# Side-chain swaps in an antibody Fv against a bacterial 4,5-dioxygenase

Target, a bacterial 4,5-dioxygenase: MAINGFHAHVYFDEHTFSQAAALCQAAHQRFSIPMGHMHRKPVGPHPCWSCQLTLPRRLVGEVIPWLMASRNGLTVFVHGLSGDDLRDHTELVMWLGDSLPLDLSTFGLSP

Starting Fv, numbered sequentially along each chain: VH: EVTLKESGPALVKPTQTLTLTCTFSGFSLSDDNYGVGWIRQPPGKALEWLANIWFNDFKSYNPSLKNRLTISKDTSKNQVVLTMTNMDPVDTATYYCARVDEKPISVWGQGTMVTVSS VL: DIQMTQSPSSLSASVGDRVTITCLASEDIMKYLAWYQQKPGKAPKLLIYAASKLQSGVPSRFSGSGSGTDYTLTISSLQPEDFATYYCQQYFRTSYTFGGGTKVEIK

All structures and binding outcomes described here were computed rather than measured.

## Step 1: light D28T

Light Asp28 in CDR-L1, which grazed target Asn4 and Arg58, became threonine. Relative to the parent sequence (the best design at each step), the swap made a poorer predicted binder and was dropped. Thr28 kept only marginal contact with Arg58, and losing a negative charge near that arginine may have been the cost.

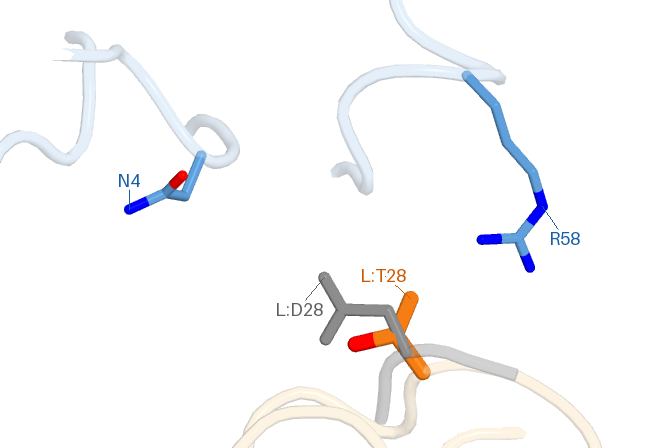
Light D28T near target Asn4 and Arg58, with the old side chain gray, the new one orange and target residues blue. Only one of the repeated predictions is pictured each time, with dashes for its possible hydrogen bonds; only those that persist from model to model count as bonds in the text.

## Step 2: light F92R

Light Phe92 in CDR-L3, which rested against target Pro34 and Pro56, became arginine. Predicted binding deteriorated sharply versus the parent sequence, which was retained. The variant could not be placed reliably, probably because a charged side chain suited the two nonpolar proline rings poorly.

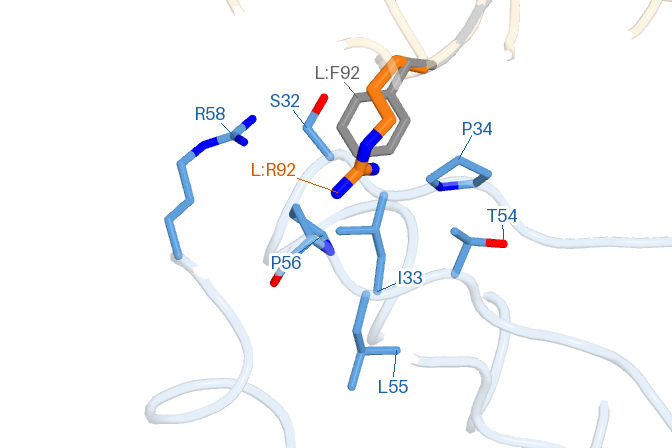
Light F92R overlaid on the parent pose, with target Ser32, Ile33, Pro34, Thr54, Leu55, Pro56 and Arg58.

## Step 3: heavy W54Y

Tyrosine replaced heavy Trp54, a CDR-H2 residue without consistent target contact. The variant gained predicted affinity and became the parent sequence. Tyr54 made no consistent contact either, so the contacts did not explain the gain.

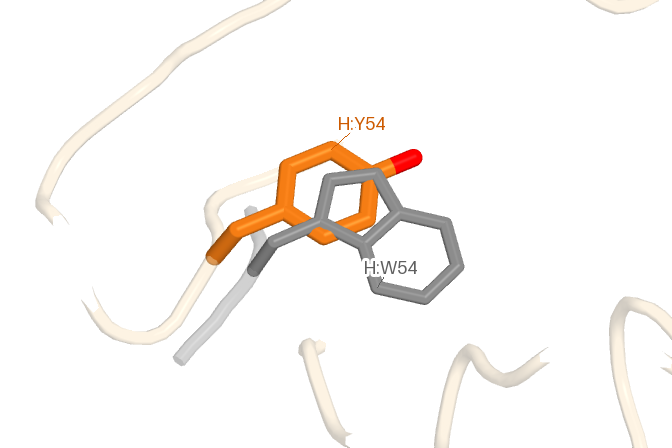
Heavy W54Y, with no target residue close enough to show.

## Step 4: heavy D32P

Heavy Asp32 in CDR-H1, which lay against target Phe17 and Met38 and formed a salt bridge with Arg40, became proline. Relative to the parent sequence, this made a far better predicted binder, and the swap was carried forward.

Pro32 packed against target Phe17 and Ala21. Heavy Tyr54 and Phe55 gained contact with target Gln25, while light Arg93 lost a hydrogen bond to the backbone of target Phe31. A rigid, nonpolar ring may have seated the heavy loops against the target helix well enough to outweigh the lost salt bridge.

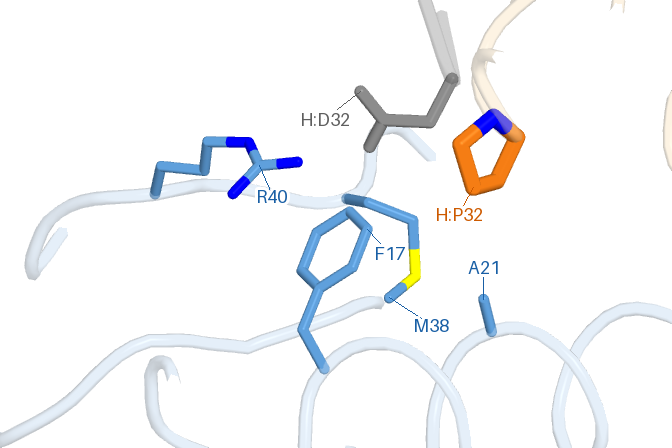
Heavy D32P with target Phe17, Ala21, Met38 and Arg40.

## Step 5: heavy N56D

Heavy Asn56 in CDR-H2, which touched target Gln25, became aspartate. Modelled binding deteriorated greatly, and the parent sequence stood. No dependable pose emerged. Because the two side chains are nearly the same shape, the added charge was the likely cause.

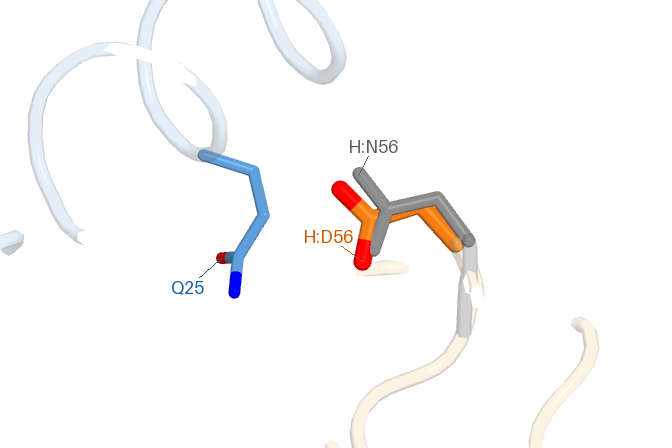
Heavy N56D overlaid on the parent pose, with target Gln25.

## Step 6: light T94Q

Glutamine replaced light Thr94 in CDR-L3, which packed against target His28 and Ser32 and hydrogen-bonded to Ser32 through both backbone and side chain. The variant showed a large loss of predicted affinity and was discarded. Gln94 bonded to the backbone of target His28 and Gln29 but gave up the His28 packing and the side-chain bond to Ser32. New bonds from a long, flexible side chain apparently could not replace a close fit.

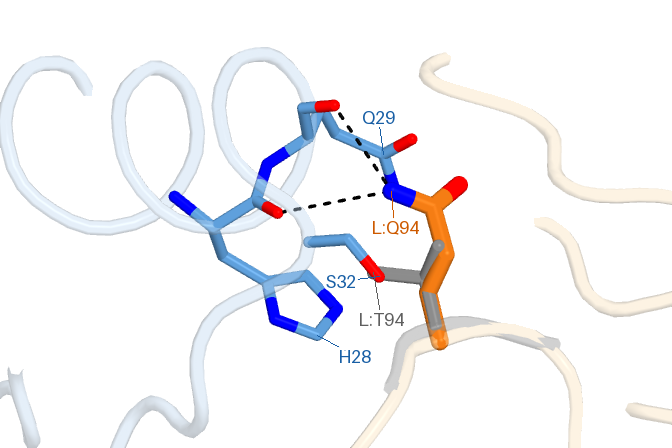
Light T94Q with target His28, Gln29 and Ser32.

## Step 7: light Y32L

Light Tyr32 in CDR-L1, which covered target Pro34 and Thr54 and hydrogen-bonded to the latter, became leucine. Compared with the parent sequence, this made a much poorer predicted binder and was not kept. Leu32 touched both residues without the bond. Light Met30 gained target Gly5, but heavy Tyr54 and Phe58 lost target Gln25, and heavy Phe55 lost target Ala21. The tyrosine may therefore have helped orient the whole Fv.

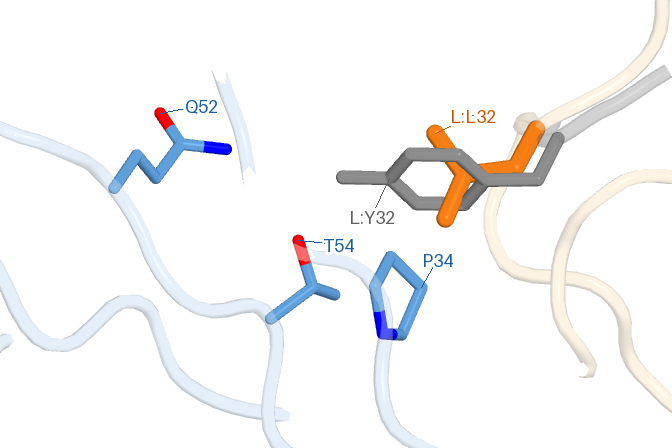
Light Y32L with target Pro34, Gln52 and Thr54.

## Step 8: heavy N33S

Heavy Asn33 in CDR-H1, which lay against target His37 and Met38 and bonded to the Met38 backbone, became serine. Computed binding fell far below that of the parent sequence, which was retained. Ser33 hydrogen-bonded to both residues but no longer packed against Met38, and heavy Glu102 lost its packing against target His37. Serine was probably too short to fill the site.

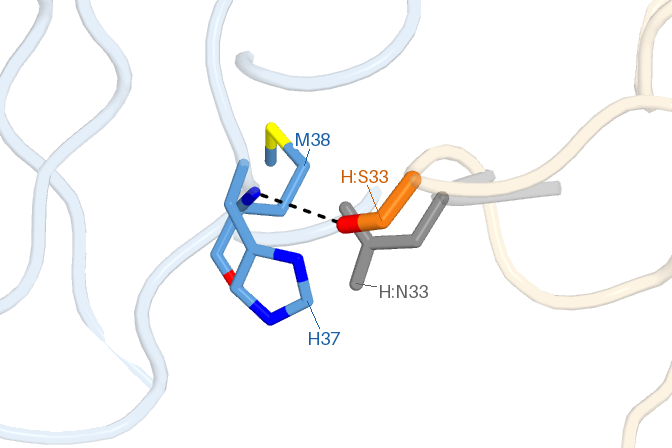
Heavy N33S with target His37 and Met38.

## Step 9: heavy P32T

Threonine replaced heavy Pro32, which sat against target Phe17 and Ala21. The variant lost much predicted affinity, so proline stayed. Thr32 kept both contacts and light Arg93 gained a bond to target Ser32, but heavy Asn33 lost its packing against target Met38. Proline's advantage over both threonine and aspartate plausibly lay in shaping the loop.

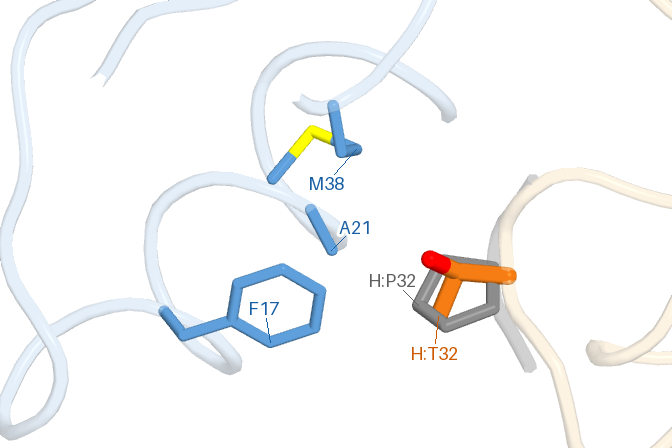
Heavy P32T with target Phe17, Ala21 and Met38.

## Step 10: heavy K59W/light T94S

Heavy Lys59 in CDR-H2, which grazed target Gln29, became tryptophan, and light Thr94, which engaged target His28 and Ser32, became serine. Relative to the parent sequence, the pair made a far poorer predicted binder and was dropped. Neither new residue held a stable contact, and heavy Asn56 lost target Gln25. Either the added bulk or the missing methyl group could have disturbed the fit.

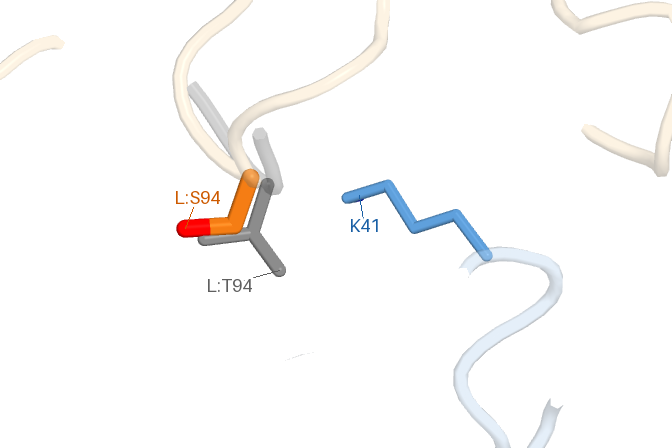
Light T94S with target Lys41, the parent Fv overlaid on the variant's pose.

## Step 11: light T94L

Light Thr94, in contact with target His28 and Ser32, next became leucine. Predicted binding held about steady, and the parent sequence was kept. Leu94 packed against target His28, Gln29 and Ser32 and preserved the backbone bond to Ser32, while heavy Glu102 gained target Gly36. The hydroxyl thus seemed dispensable if the His28 packing survived, which it had not with glutamine or serine.

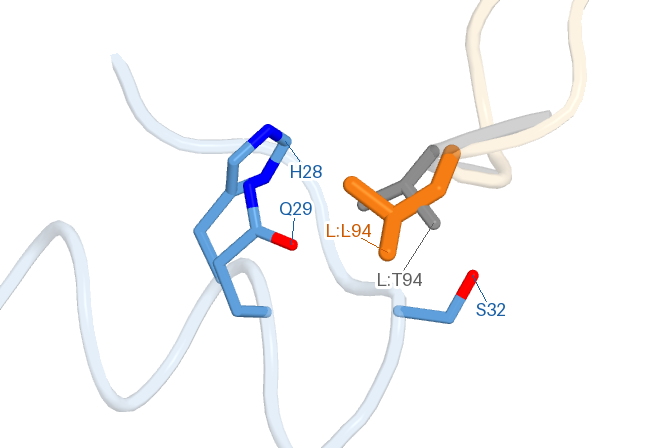
Light T94L with target His28, Gln29 and Ser32.

## Step 12: light Y91D

Aspartate replaced light Tyr91 in CDR-L3, which only brushed target Pro34. The variant suffered a large predicted affinity loss and was discarded. It had no reliable pose. So slight a contact did not explain this, although the ring may have supported neighbouring loops.

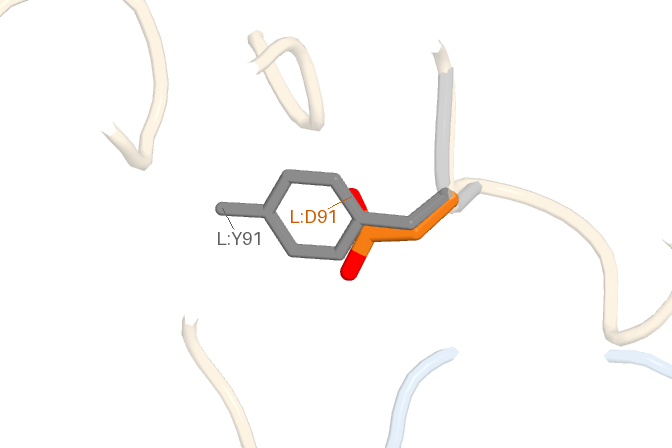
Light Y91D overlaid on the parent pose, with no target residue close enough to show.

## Step 13: light Y32D

Light Tyr32, the partner of target Pro34 and Thr54, became aspartate. Against the parent sequence, this made a much weaker predicted binder and was set aside. The complex could not be modelled with confidence. Together with the leucine result, this suggested that neither polarity nor nonpolar bulk alone could replace a hydroxyl-bearing ring.

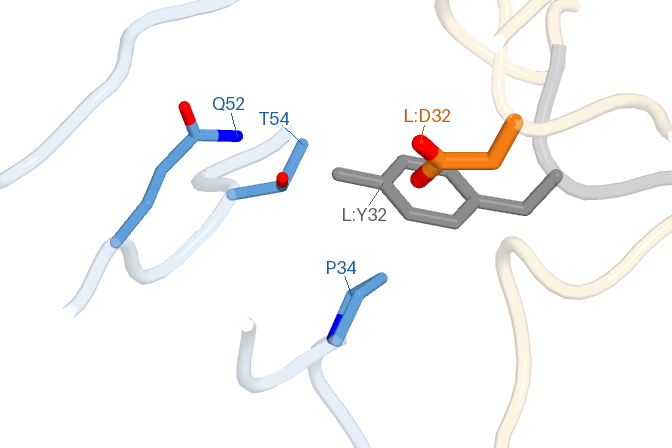
Light Y32D with target Pro34, Gln52 and Thr54.

## Step 14: heavy Y54F

Heavy Tyr54, by now resting against target Gln25, became phenylalanine. Modelled binding was essentially unchanged versus the parent sequence, and tyrosine stayed. Phe54 kept the contact, implying that the ring mattered more than its hydroxyl.

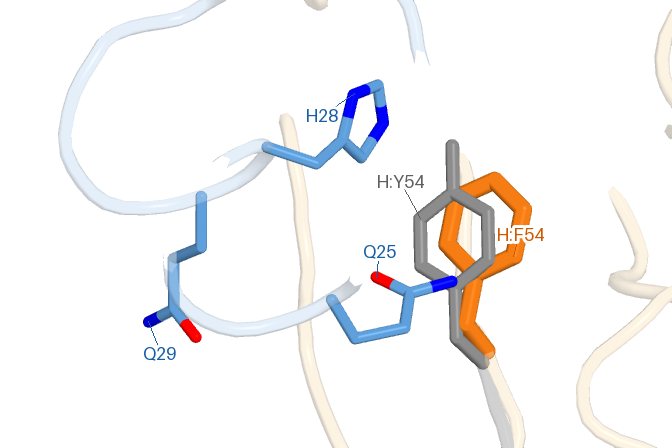
Heavy Y54F with target Gln25, His28 and Gln29.

## Step 15: heavy N56L/light E27D

Heavy Asn56, which touched target Gln25, became leucine, and light Glu27 in CDR-L1, salt-bridged to target Arg58, became aspartate. The variant gained predicted affinity and became the parent sequence. Heavy Leu56 packed against target Ala22, light Asp27 scarcely reached Arg58, and light Arg93 gained a bond to target Ser32. Nonpolar contact with the helix may have outweighed the lost salt bridge, but neither swap was tested alone.

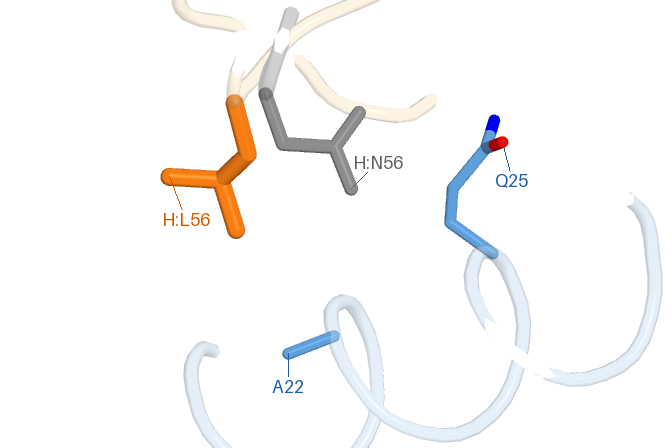
Heavy N56L with target Ala22 and Gln25.

## Step 16: heavy F55L/light M30F

Heavy Phe55 in CDR-H2, lying against target Ala21 and Gln25, became leucine, and light Met30 in CDR-L1, against target Thr54 and Pro56, became phenylalanine. Relative to the parent sequence, the pair made a poorer predicted binder and was dropped. Heavy Leu55 only grazed Gln25, which heavy Tyr54 also lost. Light Phe30 kept Pro56 but traded Thr54 for target Asn4 and Gly5. Thinner helix packing was a possible cause, though the two effects were not separated.

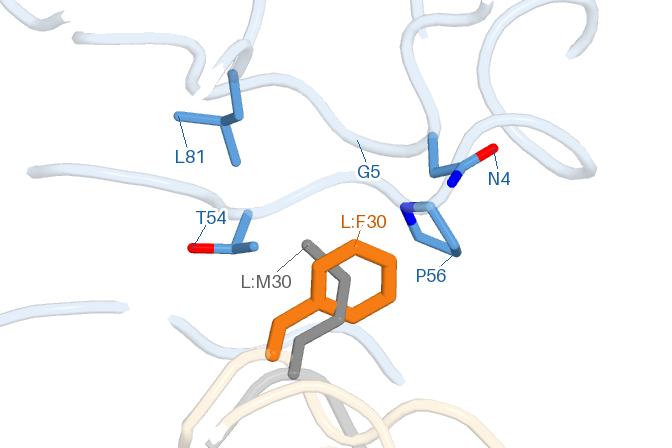
Light M30F with target Asn4, Gly5, Thr54, Pro56 and Leu81.

## Step 17: heavy N33L

Leucine replaced heavy Asn33, which packed against and hydrogen-bonded to both target His37 and Met38. Predicted binding deteriorated steeply, and the parent sequence stood. Leu33 kept only the His37 packing. Heavy-chain contacts along the helix also shifted, with Pro32 and Phe55 leaving target Ala21. As serine had also fared badly, the site appeared to need both asparagine's size and its polarity.

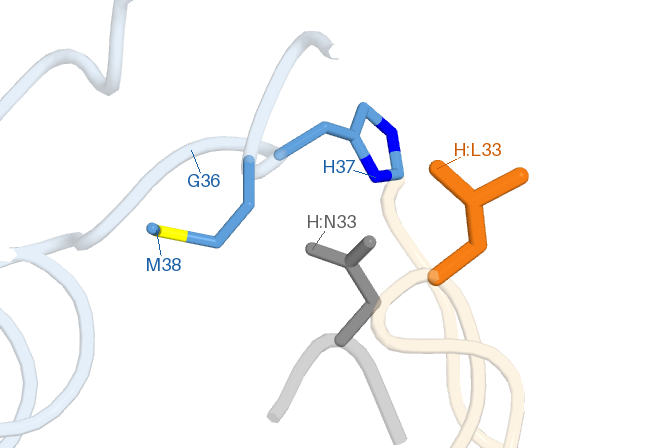
Heavy N33L with target Gly36, His37 and Met38.

## Heavy D32P/W54Y/N56L with light E27D

The best design overall came from step 15 and was predicted to bind far better than the starting Fv, with a confidently modelled interface.

Final sequence: VH: EVTLKESGPALVKPTQTLTLTCTFSGFSLSDPNYGVGWIRQPPGKALEWLANIYFLDFKSYNPSLKNRLTISKDTSKNQVVLTMTNMDPVDTATYYCARVDEKPISVWGQGTMVTVSS VL: DIQMTQSPSSLSASVGDRVTITCLASDDIMKYLAWYQQKPGKAPKLLIYAASKLQSGVPSRFSGSGSGTDYTLTISSLQPEDFATYYCQQYFRTSYTFGGGTKVEIK

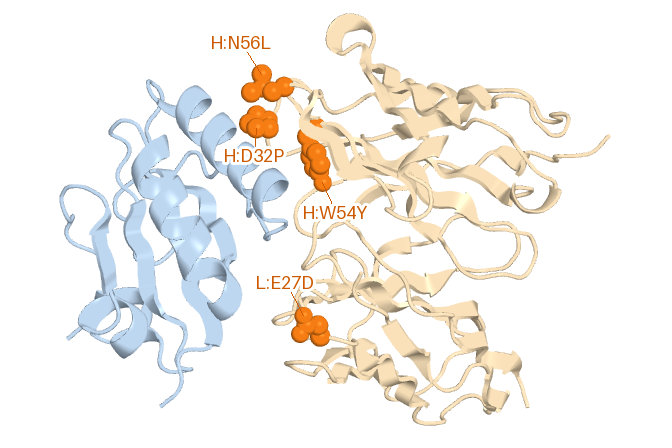
The final complex, with the target pale blue, the Fv pale orange and side chains that differ from the start as orange spheres.

## What the predictions favored

Along the target helix from Phe17 to Gln29, the predictions favored a largely nonpolar heavy-chain surface: proline at 32 and tyrosine or phenylalanine at 54, accompanied by Phe55, Leu56 and Phe58, whose individual contributions were not isolated. At target His37 and Met38, they favored heavy Asn33, which combined packing with hydrogen bonds.

On the light chain, they favored aromatic Tyr32 and Phe92, alongside Met30, over target Pro34, Thr54 and Pro56. Light position 94 accepted threonine or leucine, both of which packed against target His28.

The models disfavored aspartate at heavy 56, charged replacements for light Tyr32, Tyr91 or Phe92, and swaps that traded close packing for new hydrogen bonds. The salt bridges to target Arg40 and Arg58 appeared expendable when nonpolar contact with the helix improved.